Nanobody mutations against a bacterial phosphoglycerate mutase

The nanobody covers a largely hydrophobic, helical surface of bacterial phosphoglycerate mutase, along with neighbouring loops and an arginine on a strand.

Target sequence: MKIGLVRHFKVKKDNPGMALLSQKEVMQWFAEYDEADIKTGEVDLGGIAWTRCYASDLPRAVKTAETIYDGENIRTAALREIPIYPVFRGEAKMPFWCWAFILRVAWLLNHPSQLEGKKAVQARISTLLDDILLKGGEDVLIVGHAAFMLFMRKELVNRGFRGPALRTIANGRLYVFEKAEGSEIGL

Starting nanobody sequence: QVQLQESGGGLVQAGGSLRLSCAASGQTSSIKIMGWFRQAPGKEREFVALIIWSSGSAYYADSVQGRFTISRDNAETTVYLQMNSLKPEDTAVYYCAASEGPLSDPSPEIIYWGQGTQVTVSS

The two are predicted to dock like this:
């Protein structure tokens, strides 16, 4: 069984650069990012006959799946990117990159401000993969998001899948994970 | 592939100073941001200071503004935290952190951490 992970195509939204932003302005930027269109392209699907496709229900992932997969895709909130929540009270201004770093660190440390923590993300990955693997013997394409895919890879490896090590995840690139028959590890 | 090593922690009396160092090794050419976080006993790890590698621009938590200074040495891929006018509430394990690449997506995938260095400020 093969599972292909694809990060959505690059979003049509300009990087704020070095502009100084409040936390509120950064949260607004993320909200606009979620609604923005994508720069469509092509994905080398590896010559694999993908028989099912799951996609995050966020517009950028839906549009990517519709572009690269001929057929019906299953859209699910369970594939959504890990959400980011405000961590500070106040009027501090920093470049976008500083905010992104601080906010993701807060998530990695299970800071109470981040309402969907690591346990909740691991639970929705586990539930989703249980459903996908229950059908067995099919090659499945999954269209999703960078940080979520890093955690999904960890769970795939724990379930006996083999595939590339992910340091960073490129937009519109296929990453193939494969499990041989009889190598399944029950957990 | 990036390893971070903190040094310079120790015991100091209130009003004193310490200088922490964090040396990065491995594939360091893609590091864009480095910074310091701290965790006091029984508290959440909190942001202290960060520096944007390309510009040297520094940003601080309100609790340390004016007392702490973050700086860099480009040649050694090292950041320093000069801590002046230390208070007992500055007692914590101090962690160095680094991030790669431009953060054009809301989800930076990889944060590198040091092992931490203990700072104890006695009254």
């Amino acid at each position: 069984m093969k599972i292909g992970l694809v990060r959505h195509f690059k979003v049509k939204k300009d990087n704020p650069g070095m502009a100084l932003l409040s936390q509120k302005e950064v949260m607004q930027w993320f909200a606009e990012y979620d609604e923005a269109d994508i720069k469509t392209g092509e994905v080398d699907l590896g010559g694999i006959a993908w028989t099912r496709c799951y996609a995050s229900d966020l517009p950028r992932a839906v549009k990517t799946a519709e572009t690269i997969y001929d057929g019906e895709n299953i859209r699910t909130a369970a594939l959504r990117e890990i959400p980011i929540y405000p961590v500070f009270r106040g009027e501090a201004k920093m470049p976008f990159w500083c905010w992104a770093f601080i906010l993701r660190v807060a998530w990695l440390l299970n800071h109470p401000s981040q309402l969907e923590g690591k346990k909740a993300v691991q639970a929705r990955i586990s539930t989703l993969l249980d459903d996908i693997l229950l059908k067995g013997g099919e090659d499945v394409l999954i269209v999703g998001h960078a940080a979520f895919m890093l955690f999904m890879r960890k769970e795939l490896v724990n379930r006996g899948f083999r595939g590339p090590a992910l340091r960073t995840i490129a937009n519109g690139r296929l990453y193939v994970f494969e499990k041989a028959e009889g190598s399944e590890i029950g957990l | 592939q990036v390893q971070l090593q903190e040094s310079g922690g120790g015991l100091v009396q209130a009003g004193g100073s310490l200088r922490l160092s964090c040396a990065a090794s491995g594939q360091t050419s893609s590091i864009k941001i480095m910074g310091w976080f701290r965790q006091a006993p029984g508290k959440e790890r909190e942001f202290v200071a960060l520096i944007i590698w390309s510009s040297g621009s520094a940003y601080y938590a309100d609790s340390v503004q004016g007392r702490f200074t973050i700086s860099r040495d480009n040649a050694e891929t090292t950041v320093y935290l000069q801590m002046n006018s230390l208070k007992p509430e500055d007692t914590a394990v101090y962690y160095c952190a680094a991030s790669e690449g431009p953060l054009s997506d809301p989800s930076p995938e990889i944060i590198y951490w040091g092992q931490g260095t203990q700072v104890t400020v006695s009254s």

All structures and binding effects described here are computed, and none is measured. Residues are numbered sequentially along each chain, without an antibody numbering scheme.

At the start, binder Ile33, Phe37, Phe47, Leu50, Ile111 and Trp113 cover the helical face running from target Trp97 to Leu109. In the binder's CDR3 loop, Asp105 forms a salt bridge with target Arg7. Each candidate is made from the baseline, the best design so far, and compared with it. All mutations are in the binder.

Candidate 1. With p.Ile33Tyr, p.Tyr59Glu and p.Ser104Trp, the design scores far below the baseline. No reliable pose emerges, so the new contacts are unknown. In the baseline, binder Ile33 (CDR1) rests against target Trp97 and Phe101, binder Tyr59 (CDR2) covers target Met94, Pro95 and Cys98, and binder Ser104 (CDR3) is peripheral. Placing a carboxylate on a nonpolar patch could be costly, but so could either bulky aromatic addition.

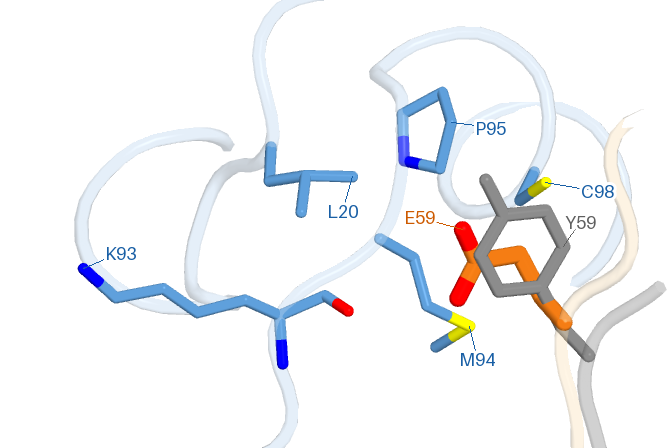
The p.Tyr59Glu site with target Met94, Pro95 and Cys98; in close-ups, the old side chain is gray, the new one orange and target residues blue. The close-ups each come from a single predicted structure, whose polar contacts are dashed; the text counts only contacts that most of the models share.

Candidate 2. The pair p.Ile33Val and p.Leu103Val lowers predicted affinity. Binder Val33 still meets target Phe101 but no longer reaches Trp97, while binder position 103 in CDR3 only grazes the target with either side chain. Reduced cover of the tryptophan is a plausible cause, although the mutations are not tested separately.

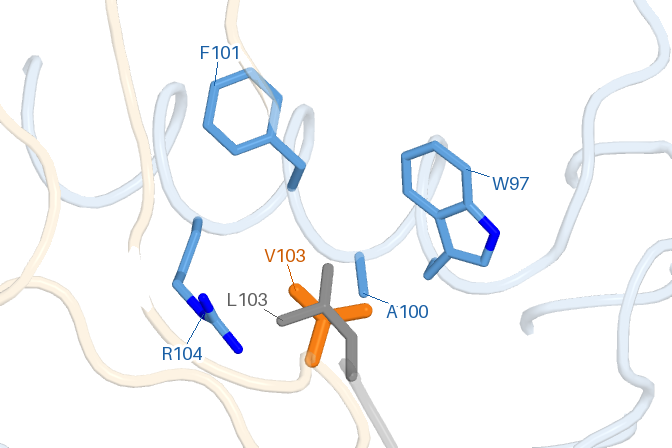
The p.Leu103Val site with target Trp97, Ala100, Phe101 and Arg104.

Candidate 3. The CDR3 mutation p.Pro106Val is favored by the calculation. Binder Pro106 lies against target Phe30 and Tyr33 and makes a backbone hydrogen bond to target Arg104, whereas Val106 has no persistent target contact. The contacts therefore do not explain the gain; removing the proline ring may let the loop settle differently. Val106 joins the baseline.

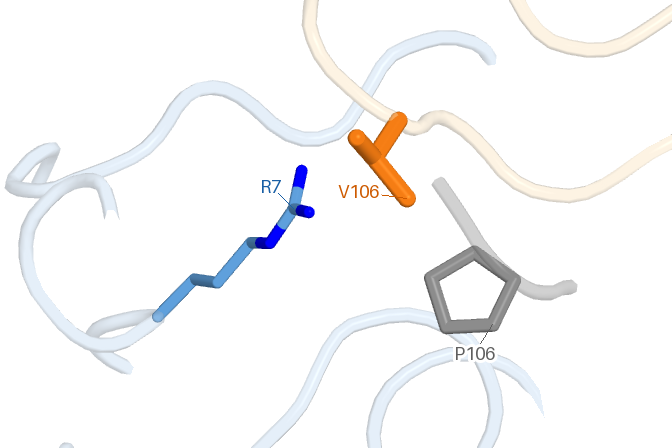
The p.Pro106Val site with target Arg7, the old binder superimposed on the new pose.

Candidate 4. Combining p.Leu50Asn, p.Pro108Leu and p.Glu109Leu gives what is expected to be a much stronger binder. In CDR3, binder Leu108 keeps the proline's contact with target Leu150 and adds Ala146. Binder Leu109 replaces a glutamate that had no steady partner, lying against target Ala100 and Arg104 and hydrogen bonding to the latter through its backbone. In CDR2, binder Asn50 keeps target Cys98 and trades Ile102 for Phe101.

Elsewhere, binder Ala97, Leu103 and Val106 pick up target Phe101, Trp97 and Phe30, respectively, while binder Pro102 leaves Trp97. Broader nonpolar burial probably contributes, though this comparison cannot divide the credit. All three mutations carry forward.

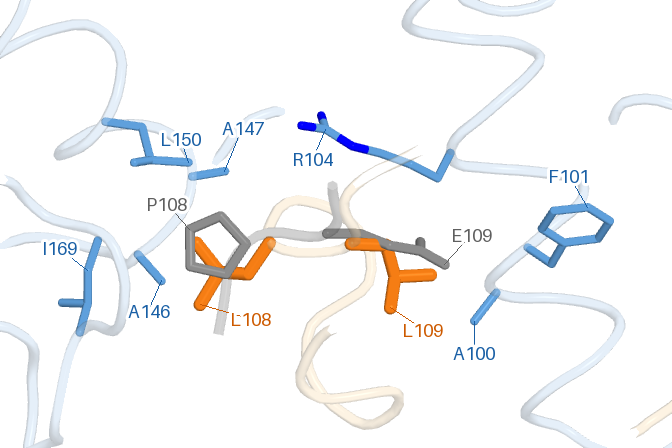
The p.Pro108Leu and p.Glu109Leu sites with target Ala100, Arg104, Ala146 and Leu150.

Candidate 5. Predicted affinity is higher with p.Ser99Leu and p.Ser107Arg, both in CDR3. Binder position 99 contacts target Phe101 before and after. Binder Arg107 preserves the serine's contact with target Ala147 and its backbone hydrogen bond to target Arg104. It also extends along target Glu81, Ile82 and Ile84, hydrogen bonding to the Ile82 backbone. A long, positive side chain seems suited to this partly nonpolar, partly acidic loop, although Leu99 may share the credit.

Binder Leu108 and Leu109 gain target Ala147 and Trp97, respectively. Against this, binder Ile52 loses target Met18, binder Val106 loses target Arg104, and binder Asp105 now sits near the like charge of target Glu81. Both mutations enter the baseline.

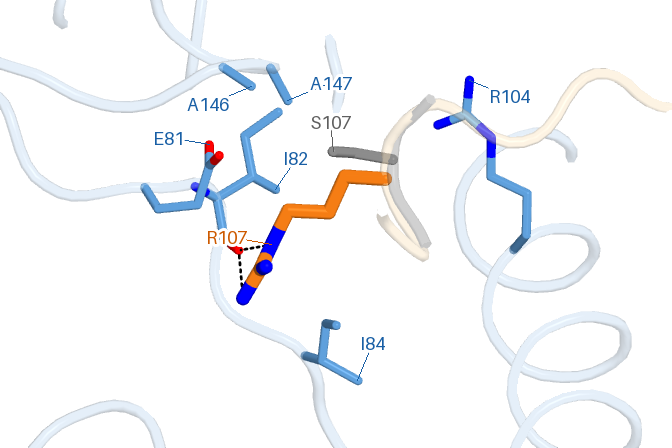
The p.Ser107Arg site with target Glu81, Ile82, Ile84, Arg104 and Ala147.

Candidate 6. With p.Ser104Thr, the design scores about level with the baseline. Serine and threonine both just brush target Trp97, so the extra methyl group apparently finds little to bury against. The baseline keeps Ser104.

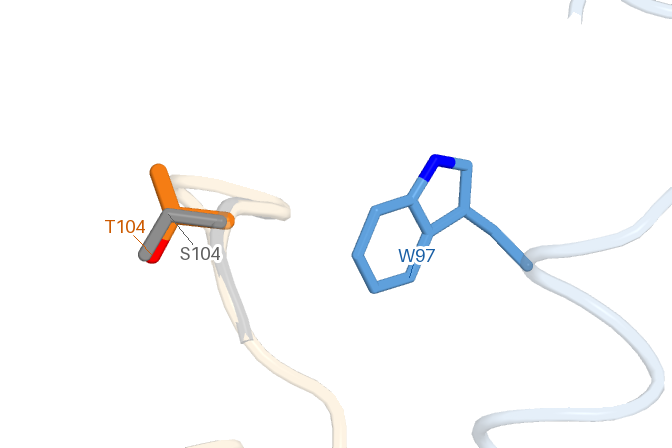
The p.Ser104Thr site with target Trp97.

Candidate 7. The calculation disfavors p.Met34Ala together with p.Val106Ser. In the current baseline, binder Val106 nestles among target Phe30, Ile84, Phe96 and Ala100. Ser106 instead hydrogen bonds to target Arg7 and pairs its backbone with that of target Ile169. Binder Arg107 also loses target Glu81 and its hydrogen bond to Ile82. The new polar contacts may not repay these losses. Binder position 34 in CDR1 hardly meets the target either way, but shortening it could disturb the nanobody's core.

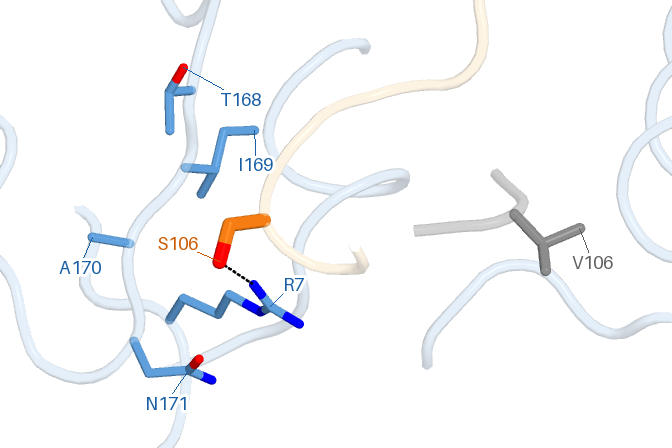
The p.Val106Ser site with target Arg7 and Ile169, the old binder superimposed on the new pose.

Candidate 8. Introducing p.Ala98Ile leaves predicted affinity essentially unchanged. This binder position, at the base of CDR3, has only marginal contact with target Phe101, and the larger side chain adds nothing evident. The mutation is not retained.

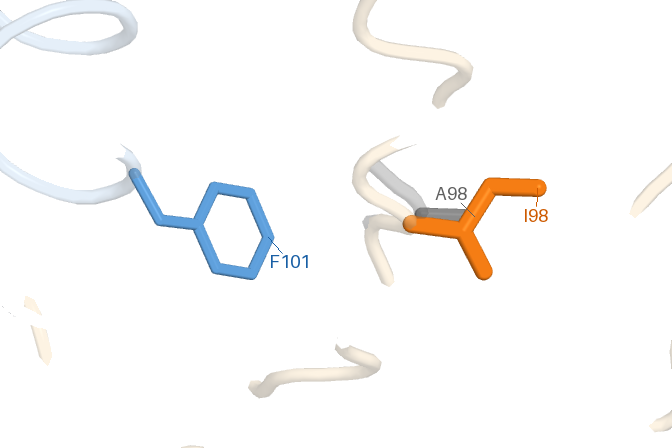
The p.Ala98Ile site with target Phe101.

Candidate 9. The calculation is largely indifferent to p.Ser104Arg. Binder Arg104 skims target Trp97, as the serine does, and also Thr168, but its charge finds no firm partner. As with threonine, the result suggests a position at the rim of the interface, and serine stays.

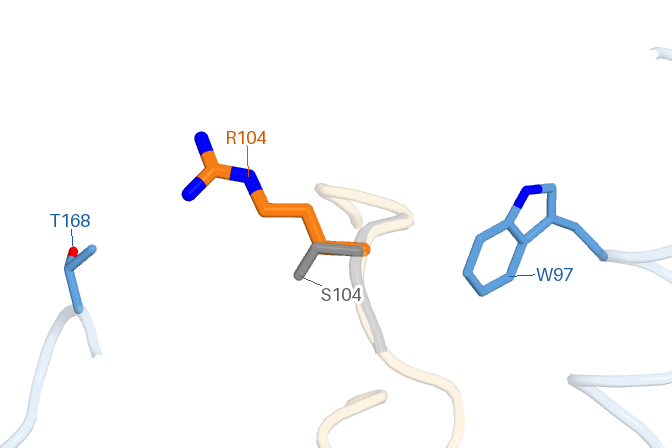
The p.Ser104Arg site with target Trp97 and Thr168.

Candidate 10. A design carrying p.Asn50Leu, p.Val106Ile and p.Leu109Asp is expected to be a much weaker binder. Restoring binder Leu50 regains target Ile102 but removes the hydrogen bond that Asn50 makes to the target Cys98 backbone in the current baseline. Binder Ile106 keeps only target Ala100 from the valine's pocket. Binder Asp109 makes no lasting contact, giving up the leucine's hold on target Trp97, Ala100 and Arg104.

Binder Arg107, Leu108 and Ile111 lose contacts too. Like the original glutamate, Asp109 fails to engage despite the nearby target arginine. This suggests a preference for nonpolar bulk there, though any of the three mutations may contribute.

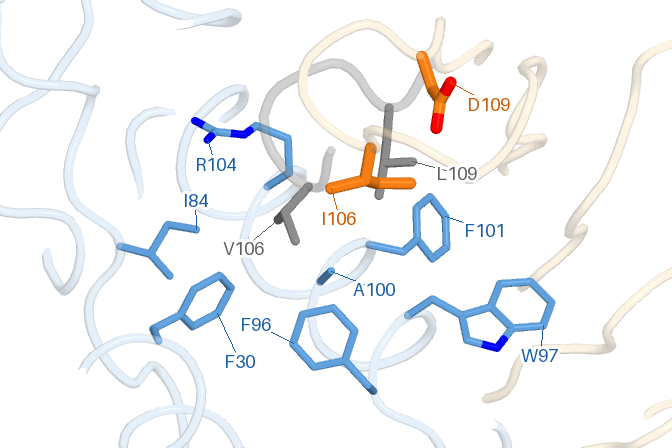
The p.Val106Ile and p.Leu109Asp sites with target Phe30, Ile84, Phe96, Trp97, Ala100 and Arg104.

Candidate 11. The combination of p.Ile33Leu, p.Asn50Val and p.Arg107His scores below the baseline. Binder Leu33 keeps the isoleucine's partners, target Trp97, Cys98 and Phe101. Binder Val50 stays against target Cys98 and Phe101 but has no side-chain hydrogen bond to offer. Binder His107 meets target Tyr33 and Glu81, dropping the arginine's hydrogen bonds and its contacts with target Ile82, Ile84 and Ala147. The losses at binder positions 50 and 107 are the likeliest causes.

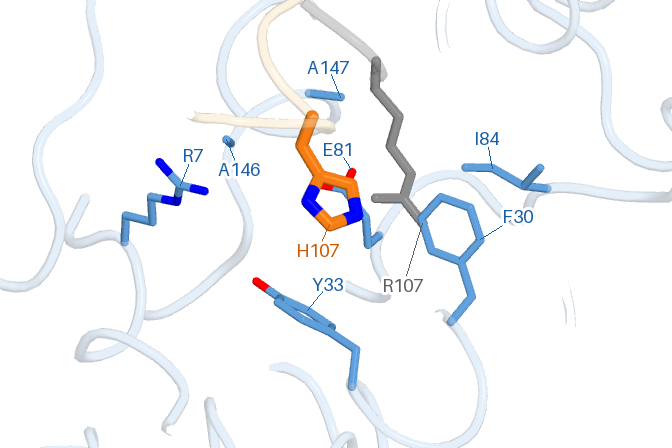
The p.Arg107His site with target Tyr33, Glu81, Ile84 and Ala147.

Candidate 12. Predicted affinity is about the same with p.Ala98Gly. Contact with target Phe101 remains minimal. Since glycine, alanine and isoleucine behave alike, side-chain size at this binder position seems to matter little. The baseline keeps Ala98.

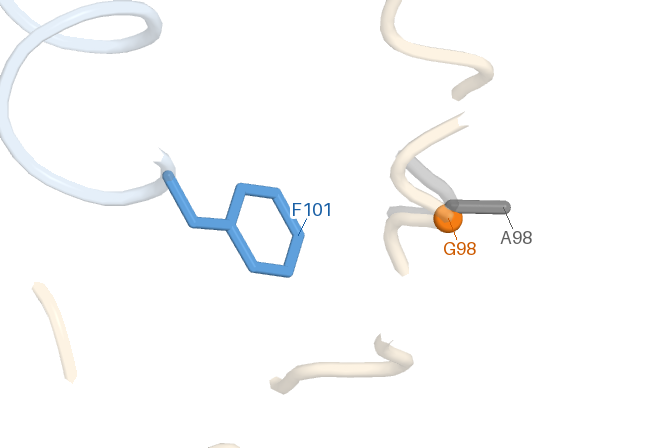
The p.Ala98Gly site with target Phe101.

Candidate 13. The mutations p.Gly35Val and p.Arg107Lys are strongly disfavored by the calculation. The complex cannot be placed with confidence, so any explanation is tentative. Lysine keeps the positive charge but lacks the broad guanidinium group that may help binder Arg107 hold the target loop at Glu81 and Ile82. Alternatively, valine could crowd the spot where binder Gly35, in CDR1, lies just within reach of target Phe101.

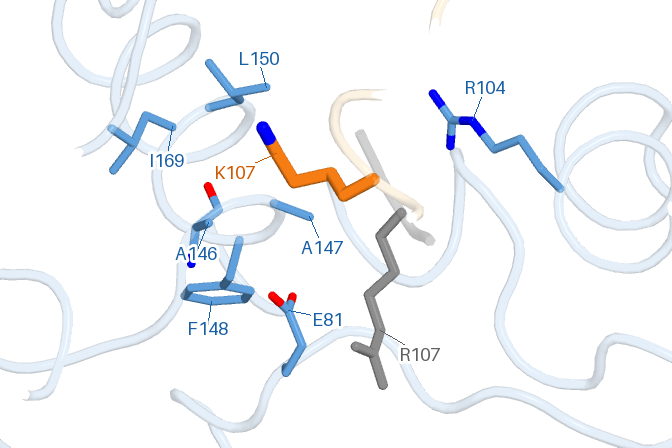
The p.Arg107Lys site with target Glu81, Arg104 and Ala147, the variant superimposed on the earlier design's pose.

Candidate 14. The reversion p.Leu108Pro is expected to give a weaker binder. Binder Leu108 lies against target Ala147 and Leu150, whereas Pro108 has no stable contact here. Binder Asn50 also loses its hydrogen bond to target Cys98, and binder Val106 leaves target Ile84. This single mutation isolates a contribution from Leu108, probably through both its nonpolar reach and its influence on loop shape.

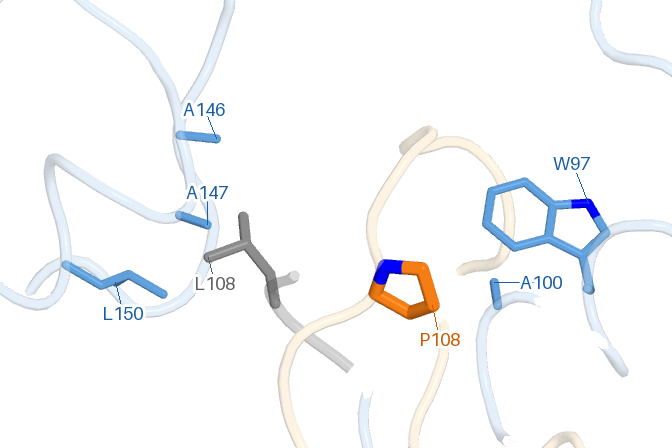
The p.Leu108Pro site with target Ala146, Ala147 and Leu150.

Candidate 15. With p.Asn50Arg, p.Asp105Glu and p.Leu108Ile, predicted affinity is far lower. No dependable pose is available to separate their effects. Arginine puts a long, charged group where binder Asn50 fits against target Cys98 and Phe101. Glutamate lengthens the binder acid that pairs with target Arg7 near Glu81, and isoleucine shifts the branching of the side chain facing target Leu150. Any of these could spoil the fit.

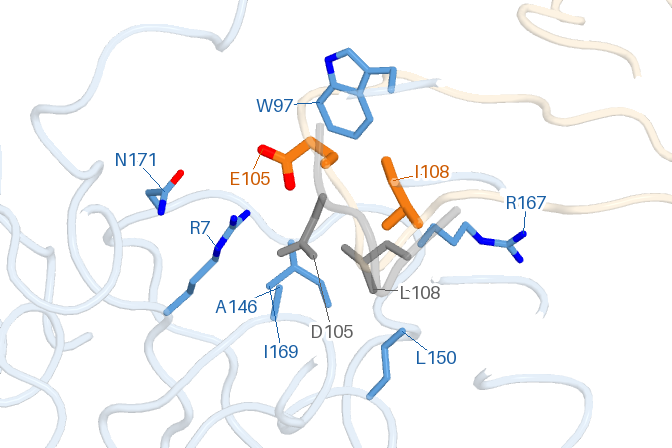
The p.Leu108Ile and p.Asp105Glu sites with target Arg7, Ala146 and Leu150, the variant superimposed on the earlier design's pose.

Candidate 16. The charge reversal p.Arg107Asp scores far below the baseline. Binder Asp107 gains a salt bridge with target Arg7 and a hydrogen bond to target Tyr33. However, it sits near the negative target Glu81 and gives up the arginine's contacts with target Ile82, Ile84, Arg104 and Ala147.

Binder Asn50 and Val106 lose their Cys98 hydrogen bond and Ile84 contact, respectively, while binder Glu44 and Arg45 gain hydrogen bonds to target His111. The new polar contacts apparently cannot offset lost packing and charge repulsion.

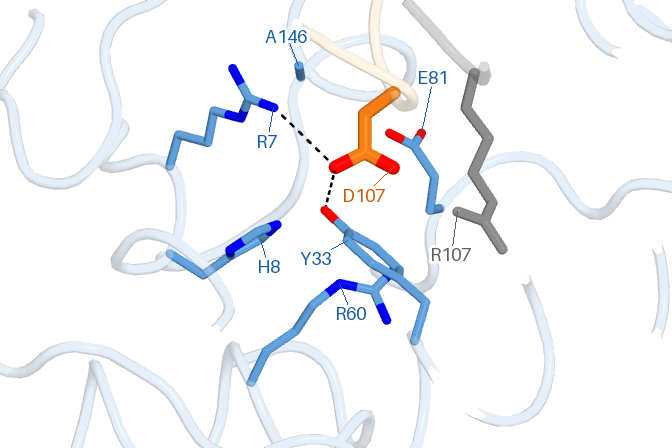
The p.Arg107Asp site with target Arg7, Tyr33 and Glu81, the old binder superimposed on the new pose.

The best design overall is candidate 5, carrying p.Leu50Asn, p.Ser99Leu, p.Pro106Val, p.Ser107Arg, p.Pro108Leu and p.Glu109Leu. Its interface is modelled with confidence, and its predicted affinity is far higher than that of the starting nanobody.

Final sequence: QVQLQESGGGLVQAGGSLRLSCAASGQTSSIKIMGWFRQAPGKEREFVANIIWSSGSAYYADSVQGRFTISRDNAETTVYLQMNSLKPEDTAVYYCAALEGPLSDVRLLIIYWGQGTQVTVSS

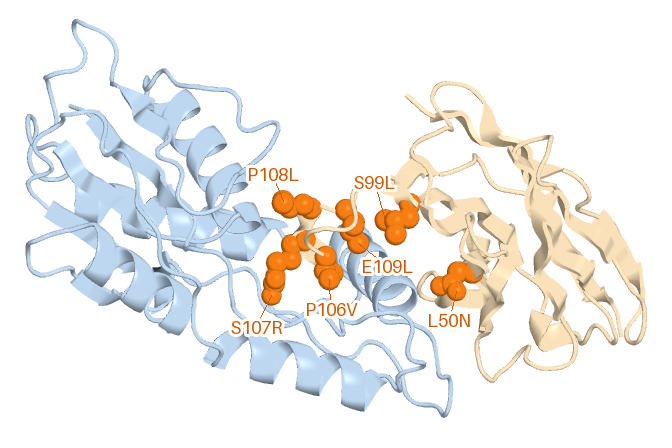
The whole final complex, with the target pale blue, the binder pale orange and side chains that differ from the start as orange spheres.

The predictions favor broad nonpolar cover of the target helix bearing Trp97, Phe101 and Val105. Binder Ile33, Phe37, Phe47, Leu99, Ile111 and Trp113 supply much of it, and binder Tyr59 extends it to target Met94 and Pro95. Binder Asn50 adds a compact hydrogen-bonding group at the target Cys98 backbone, although its benefit is never isolated.

In CDR3, the predictions favor a run of specific side chains. Binder Asp105 pairs with target Arg7, and Val106 provides a small hydrophobe beside target Phe30, Ile84 and Phe96. Binder Arg107 supplies length, positive charge and hydrogen bonding along target Glu81 to Ile84. Binder leucines at 108 and 109 cover target Leu150 and Ala100, respectively.

Binder positions 98 and 104 tolerate the single mutations tried, with no predicted gain. The calculations argue against proline at binder position 106 or 108 and aspartate at 107. Less certainly, because other mutations accompany them, they also disfavor acids at 109, serine at 106, and a smaller side chain at 33.